The target was small ribosomal subunit protein bS20 from Halomonadaceae.

Target sequence: MANSKQARKRARQSEARRVLKSSQRSMARTFVKRVLKAIQTGDHSVAMTEFKKAQPVIDRIADKNVIAKKKAARIKSRLNARIKSLAA

Starting minibinder sequence: SPAEDEQALVALFPLLRQNLAEVKRRILRVIARMGDTRRARRARRAIAAATSPAEARQLVDNFIDANILSDAFPGGPDDAEEEEEEEEQ

Predicted starting complex, target first:
């Protein structure tokens, strides 16, 4: 039978980690949304500027294991493809 | 791939003004092959009902963006909102 005092301590630490990761994910999501909004305007220059701002944020959360590195690469690839289509 | 399908949708945007009804049908076919999710079904219904090129384009843009965000950040607010809406209907 697990010690309830130790179980409560572990639950608090786990919750703090979940809240931190959730906050980091939300920030990255915000930067991605800004890129998508810029793409909808049709302005390649603005979209590229926002993408350059979002890239280090996406890379940072992948480095912190908030998202998988493969997923981070996929996000950047899809955003880049949308931006490239604006220049065409 | 998702990026290729998204590009196919975007390529149809300038054609909407030329033939709204036909281009909407092409858009719906692309969305159908991308997957049969509740988000996709909702988007297809809204796009089918669209009465202007601008409205149709905005709905497709919103669908693409939602797909990118949902894939990137699963279990986020967009996913929760989608589930909540379906329960109410």
């Amino acid at each position: 039978m697990a010690n309830s005092k130790q179980a409560r301590k572990r639950a608090r630490q786990s919750e703090a980690r979940r809240v931190l990761k959730s906050s980091q994910r939300s920030m990255a999501r915000t930067f991605v949304k800004r890129v998508l909004k810029a793409i909808q305007t049709g302005d390649h220059s603005v979209a590229m500027t926002e993408f350059k701002k979002a890239q280090p944020v996406i890379d940072r959360i992948a480095d912190k294991n908030v998202i998988a590195k493969k997923k981070a690469a996929r996000i950047k690839s899809r955003l880049n493809a949308r931006i490239k289509s604006l220049a065409a | 791939s998702p990026a290729e399908d998204e590009q196919a949708l975007v390529a149809l945007f300038p054609l909407l003004r030329q033939n709204l009804a036909e281009v909407k049908r092409r858009i719906l076919r692309v969305i159908a092959r991308m997957g049969d999710t509740r988000r996709a079904r909702r988007a297809r219904r809204a796009i089918a009902a669209a009465t202007s090129p601008a409205e149709a384009r905005q709905l497709v843009d919103n669908f693409i963006d939602a797909n990118i965000l949902s894939d990137a950040f699963p279990g986020g607010p967009d996913d929760a909102e989608e589930e909540e809406e379906e329960e109410e209907q």

All structures and outcomes described here are computed predictions, and none has been tested in an experiment.

The first mutant put aspartate in place of the binder's Asn67, in helix 4, and was predicted to be tolerated. Asparagine had only grazed the target's Arg78, while the negatively charged aspartate formed a salt bridge with it. The new pairing brought no clear benefit, so the starting design remained the running best.

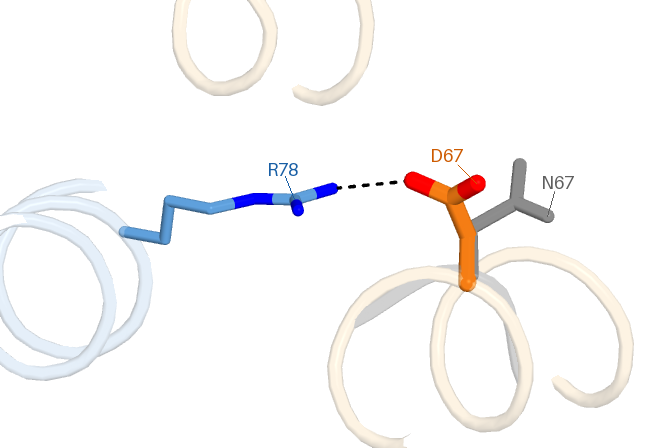
Aspartate in place of Asn67 beside the target's Arg78, with the old side chain in gray, the new one in orange and the target in blue. These views use one predicted model apiece and draw its polar contacts as dashes; the text counts only contacts that most of the models share.

Aspartate in place of Leu69 and glycine in place of Asp71, both in helix 4, were predicted to be severely damaging. Leu69 had rested against the target's Val32, Lys33 and Leu36, and Asp71 had formed salt bridges with its Arg74 and Arg78. The mutant could not be placed reliably on the target. A charge on a greasy patch, lost salt bridges and a helix loosened by glycine were all plausible causes.

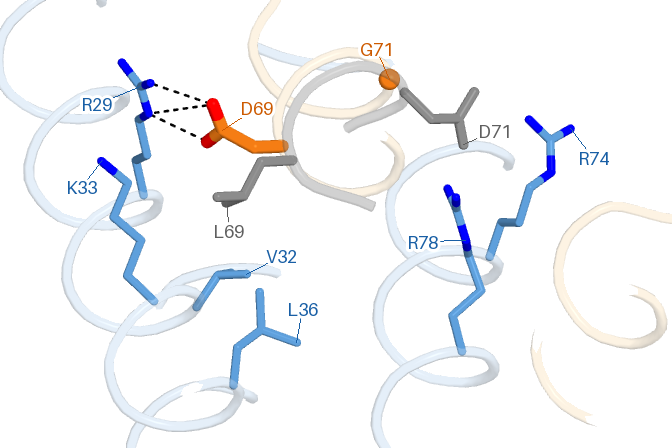
Aspartate in place of Leu69 and glycine in place of Asp71, with target residues including Val32, Lys33, Leu36, Arg74 and Arg78.

The next mutant combined aspartate in place of Asn62, glutamate in place of Ala72 and lysine in place of Phe73. It was predicted to bind far worse. In helix 4, Asn62 had brushed the target's Gln40 and Ala72 had sat against its Ile75, while Phe73, in the following loop, had covered its Arg25, Ala28, Arg29 and Val32. No dependable pose emerged, perhaps because two nonpolar contact residues had become charged.

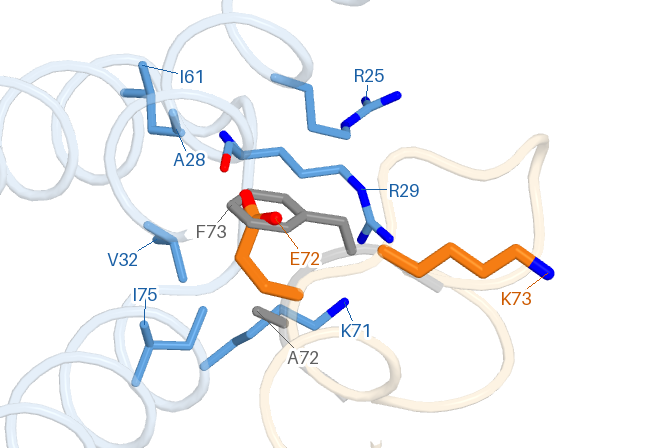
Lysine in place of Phe73 and glutamate in place of Ala72, with target residues including Arg25, Ala28, Arg29, Val32 and Ile75.

Asparagine in place of Asp61, in helix 4, left predicted binding about the same and was not kept. The side chain still lay against the target's Gln40, and its salt bridge to the target's Arg82 became a hydrogen bond. The binder's Asp71 also gained a backbone hydrogen bond to the target's Lys71. A charge at position 61 appeared dispensable.

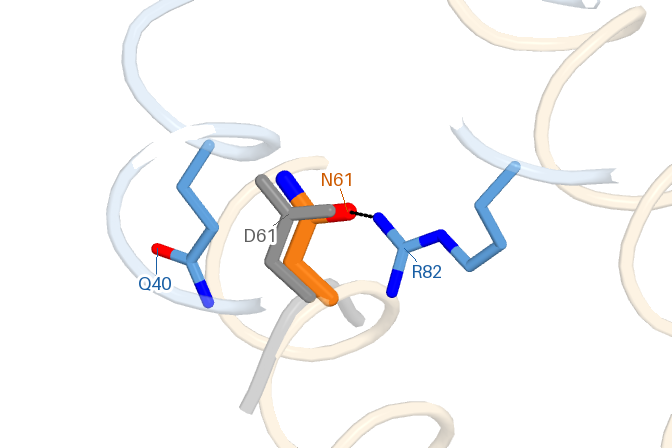
Asparagine in place of Asp61, with the target's Gln40 and Arg82.

In helix 1, aspartate in place of Glu6 was predicted to be tolerated. The shorter acid kept the salt bridge to the target's Arg78, and the binder's Pro2 and Gln7 settled against the target's Arg78 and Ala81, respectively. These extra contacts made little difference, and the starting design stayed the running best.

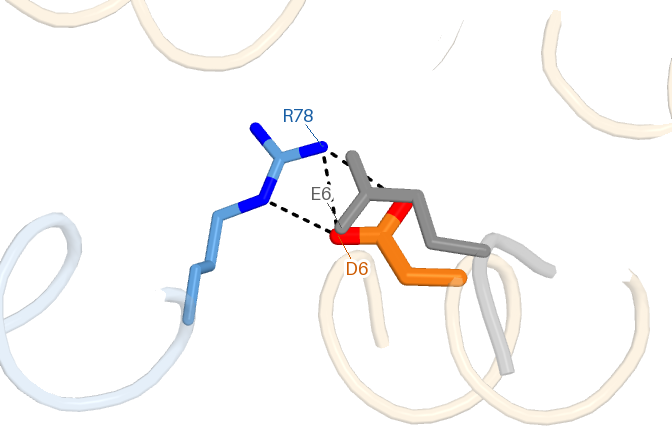
Aspartate in place of Glu6, next to the target's Arg78.

Glycine in place of Val23, together with glutamine in place of Asp61, was predicted to be advantageous. Position 23, in helix 2, had no lasting contact with the target before or after. Gln61 stayed against the target's Gln40 but gave up the salt bridge to its Arg82. The contacts did not explain the gain, and neither edit was tried alone. Both were carried into the new running best.

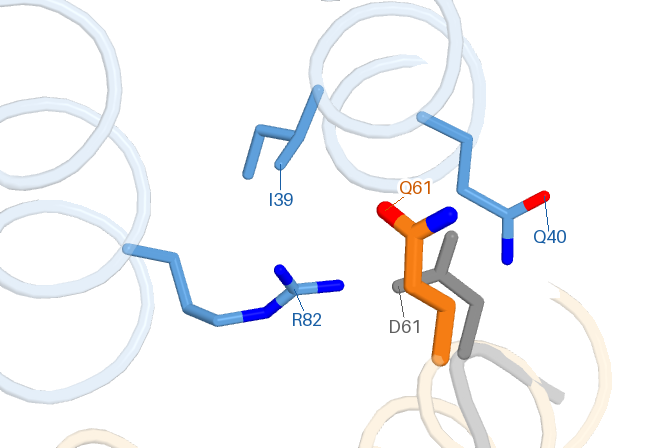
Glutamine in place of Asp61, with the target's Ile39, Gln40 and Arg82.

With aspartate in place of Ala3 and isoleucine in place of Asp71, the design was predicted to bind worse. Position 3, in helix 1, still only skimmed the target. Ile71 leaned on the target's Lys71, Arg74 and Ile75, but could not form the salt bridges to its Arg74 and Arg78. Nonpolar packing may have been a poor exchange in such a positive region, though Asp3 could also have contributed.

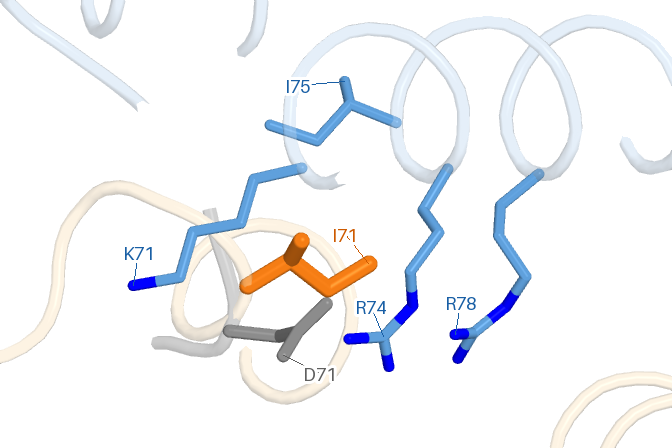
Isoleucine in place of Asp71, among the target's Lys71, Arg74, Ile75 and Arg78.

Glutamate in place of the binder's Asp78, in the loop after helix 4, was predicted to bind better and became the running best. Aspartate had made a salt bridge with the target's Arg29, whereas the longer glutamate hardly met that residue. The gain belonged to this single edit, but the contacts offered no reason for it.

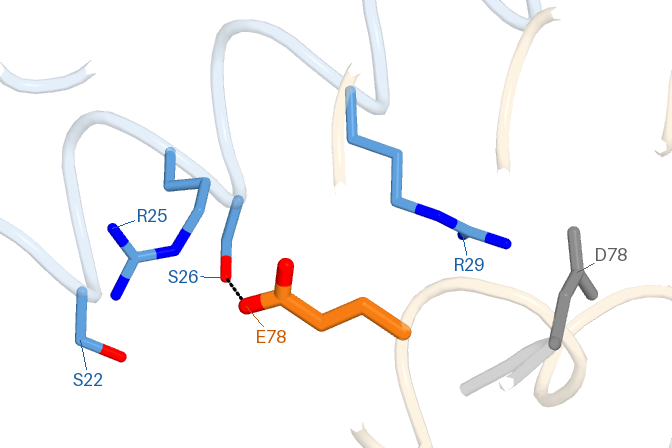
Glutamate in place of Asp78, with the old binder overlaid on the new pose near the target's Ser22, Arg25, Ser26 and Arg29.

Leucine in place of Val10, in helix 1, was predicted to be damaging. Both side chains made only glancing contact with the target's Arg82 and Ser85, so the cost of the larger residue had no evident source at the interface.

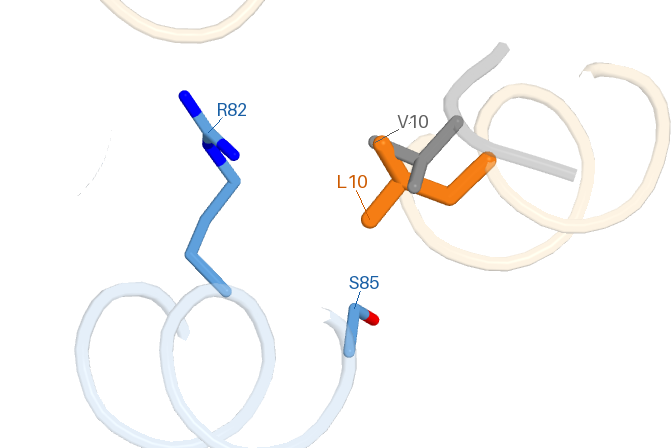
Leucine in place of Val10, with the target's Arg82 and Ser85.

Another mutant carried aspartate in place of Glu6, glutamate in place of Gln7 and aspartate in place of Glu78, and it was predicted to bind worse. Positions 6 and 7 kept their respective contacts with the target's Arg78 and Ala81, and Asp78 regained the salt bridge to its Arg29. Undoing the earlier favorable loop edit was a likely cause, although the new charge at position 7 was never tested alone.

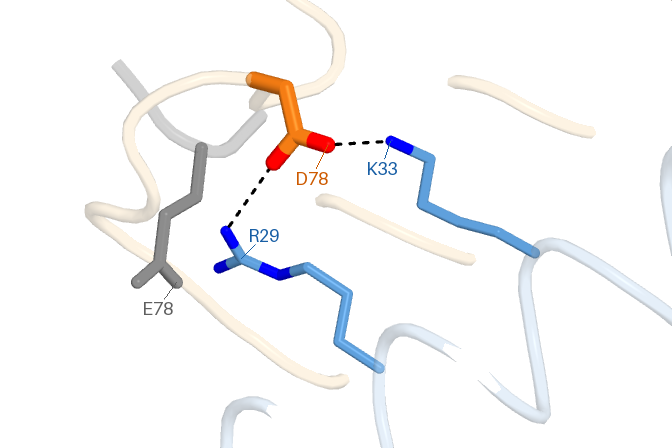
Aspartate in place of Glu78, with the old binder overlaid on the new pose near the target's Arg29 and Lys33.

Farther along the binder's acidic tail, aspartate in place of Glu82 was predicted to be neutral. Neither residue engaged the target consistently, which fitted the lack of effect, and the running best was unchanged.

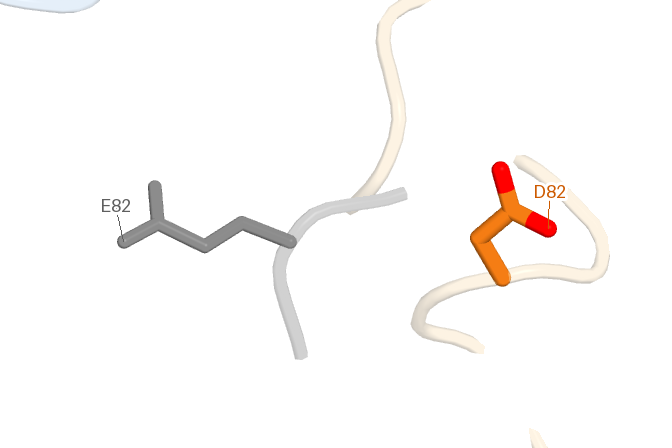
Aspartate in place of Glu82, with the old binder overlaid on the new pose and no target residue near enough to draw.

Valine in place of Ala3, aspartate in place of Glu6 and leucine in place of Ile64 were together predicted to be advantageous. Where alanine had just brushed the target's Arg78, valine nestled against both Ser77 and Arg78. Asp6 kept the salt bridge to that arginine. In helix 4, Leu64 lay on the target's Arg82 as isoleucine had, and the binder's Ile68 gained contact with the target's Leu79. Closer nonpolar packing may have helped, but no single edit could take the credit. All three joined the running best.

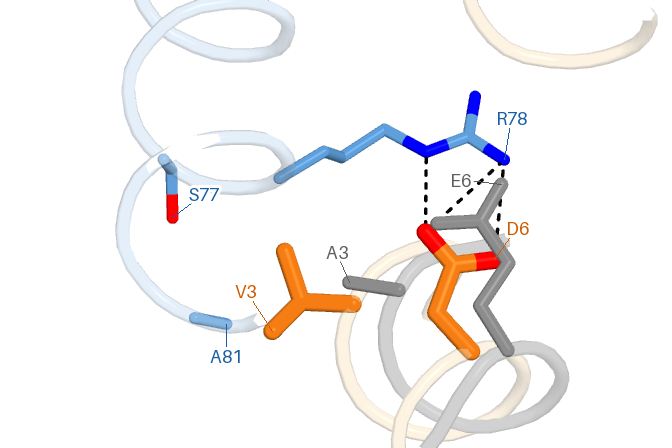
Valine in place of Ala3 and aspartate in place of Glu6, with the target's Ser77, Arg78 and Ala81.

Predicted binding worsened with leucine in place of Gln58 and threonine in place of Asp71, both in helix 4. Leu58 lost glutamine's hydrogen bond to the target's Gln40. Thr71 made only faint contacts, losing the salt bridges to the target's Arg74 and Arg78 and the backbone hydrogen bond to its Lys71. The polar losses at either site could have accounted for the decline.

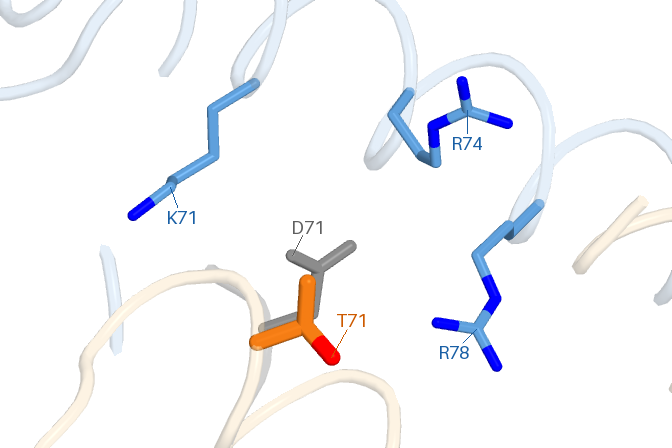
Threonine in place of Asp71, with the target's Lys71, Arg74 and Arg78.

A mutant with alanine in place of Val3, glycine in place of Asp65 and alanine in place of Pro74 was predicted to bind far worse. From helix 4, Asp65 had touched the target's Leu36, hydrogen-bonded to its Gln40 and paired with its Arg82, and glycine kept almost none of this. Ala3 gave up valine's packing, while loop position 74 stayed marginal. Elsewhere, the binder's Gln58 lost its hydrogen bond and Asp71 lost its bridge to the target's Arg78. New contacts, including a salt bridge from the binder's Asp79 to the target's Arg29, did not compensate. Removing Asp65 was a plausible cause, though it was not isolated.

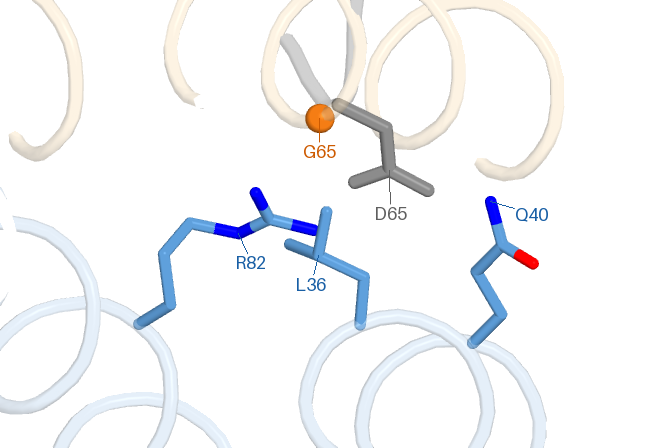
Glycine in place of Asp65, with the target's Leu36, Gln40 and Arg82.

On its own, isoleucine in place of Phe73 was predicted to be highly damaging. It still met the target's Arg25 and Arg29 but no longer reached its Ala28 and Val32. Neighboring contacts shifted too, with the binder's Ala72 leaving the target's Ile75. Being hydrophobic was apparently not enough here, and the site seemed to need the reach and flat face of the ring.

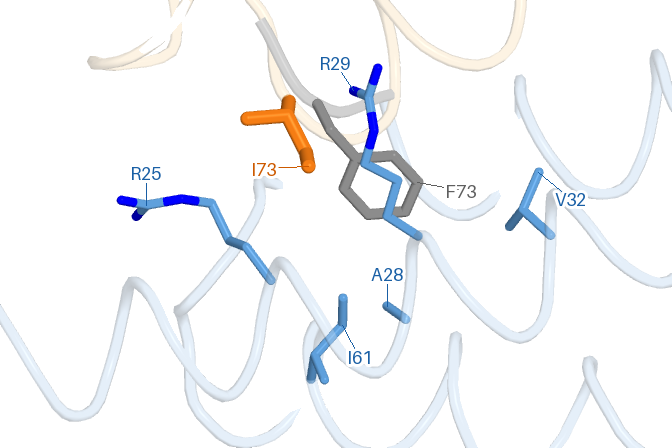
Isoleucine in place of Phe73, with the target's Arg25, Ala28, Arg29, Val32 and Ile61.

Lysine in place of Asp6, phenylalanine in place of Gln61 and glutamate in place of Asp71 gave much worse predicted binding. Glu71 preserved aspartate's interactions, and Phe61 rested on the target's Arg82 instead of its Gln40. Lys6 lost the salt bridge to the target's Arg78, and the binder's Pro2 and Val3 lost their packing there as well. Repulsion between like charges may have pushed helix 1 away, although the other edits could have shared the blame.

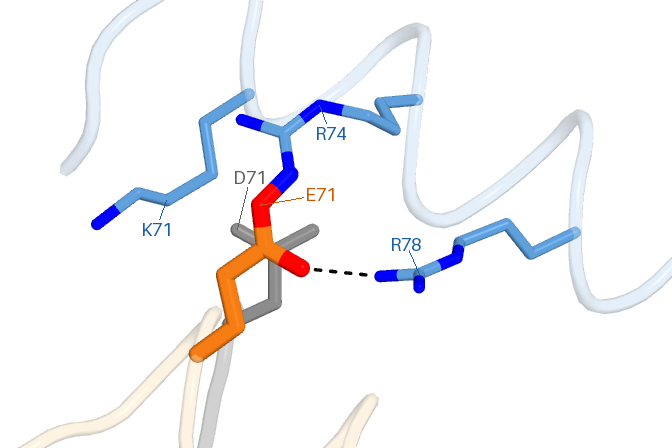
Glutamate in place of Asp71, with the target's Lys71, Arg74 and Arg78.

Glutamate in place of Val3 was predicted to be damaging. It kept the packing against the target's Ser77 and Arg78 and even added a hydrogen bond to the serine, so the contacts alone did not explain the result. Partly shielding a charged group from water may have cost more than the bond returned.

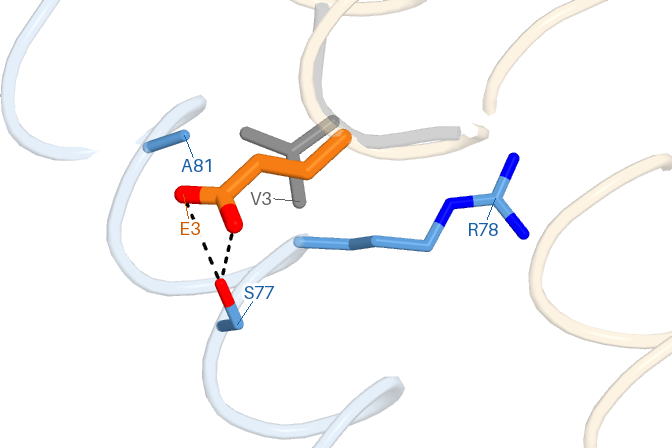
Glutamate in place of Val3, with the target's Ser77, Arg78 and Ala81.

With arginine in place of Ala72, the binder was predicted to bind far worse. Alanine had fitted against the target's Ile75, but arginine found no stable contact, and the binder's Pro2 and Asp71 both lost their hold on the target's Arg78. A long, positive side chain probably suited neither the tight space nor its basic surroundings.

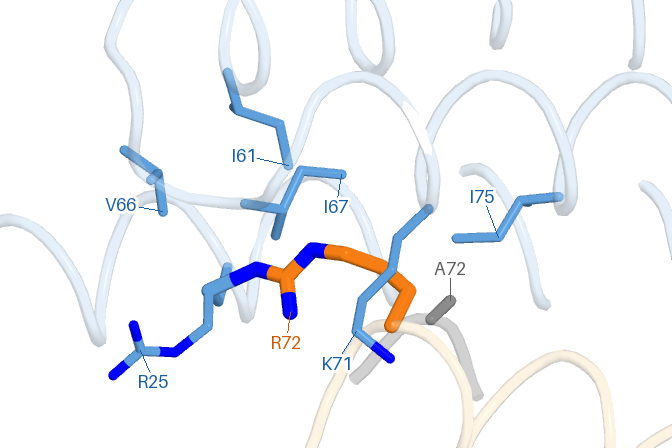
Arginine in place of Ala72, with the target's Arg25, Ile61, Val66, Ile67, Lys71 and Ile75.

The best design overall was therefore the twelfth mutant, which was predicted to bind far better than the start and had a confidently modelled interface. Its accumulated edits gave it Val3, Asp6, Gly23, Gln61, Leu64 and Glu78.

Final sequence: SPVEDDQALVALFPLLRQNLAEGKRRILRVIARMGDTRRARRARRAIAAATSPAEARQLVQNFLDANILSDAFPGGPEDAEEEEEEEEQ

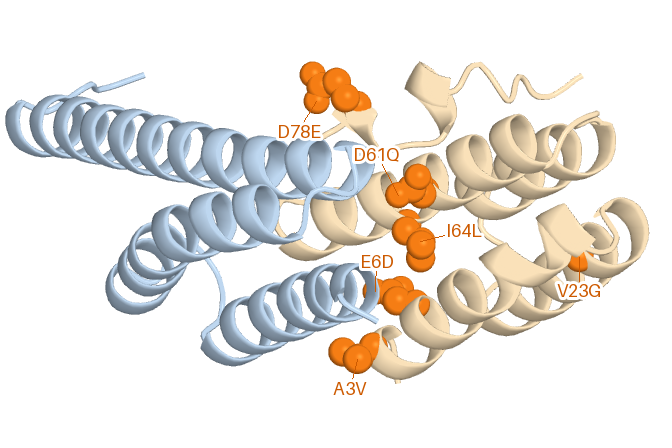
The final complex, with the target in pale blue, the binder in pale orange and side chains that differ from the start as orange spheres.

Against this target, the predictions favored a nonpolar core flanked by acids, carried mostly by the binder's helix 4 and the loop after it. The core called for an aromatic ring at position 73 reaching the target's Ala28 and Val32, a small residue at 72 against its Ile75, and aliphatic side chains at 64, 68 and 69. The better designs kept Asp65 facing the target's Gln40 and Arg82, Asp71 between its Arg74 and Arg78, and Gln58 bonded to its Gln40, though these were only ever altered in combination. In helix 1, the favored pattern was valine at 3 and an acid at 6 beside the target's Arg78, with valine rather than leucine at 10. Binder position 61 needed no charge, and glutamate was preferred to aspartate at 78.

The predictions argued against shrinking Phe73 to isoleucine and against charges at binder positions 3 and 72. Less directly, they warned against a charge at 69, a positive residue at 6 and removing the acids at 65 or 71. Even on this arginine-rich surface, an extra salt bridge or hydrogen bond did not guarantee better predicted binding.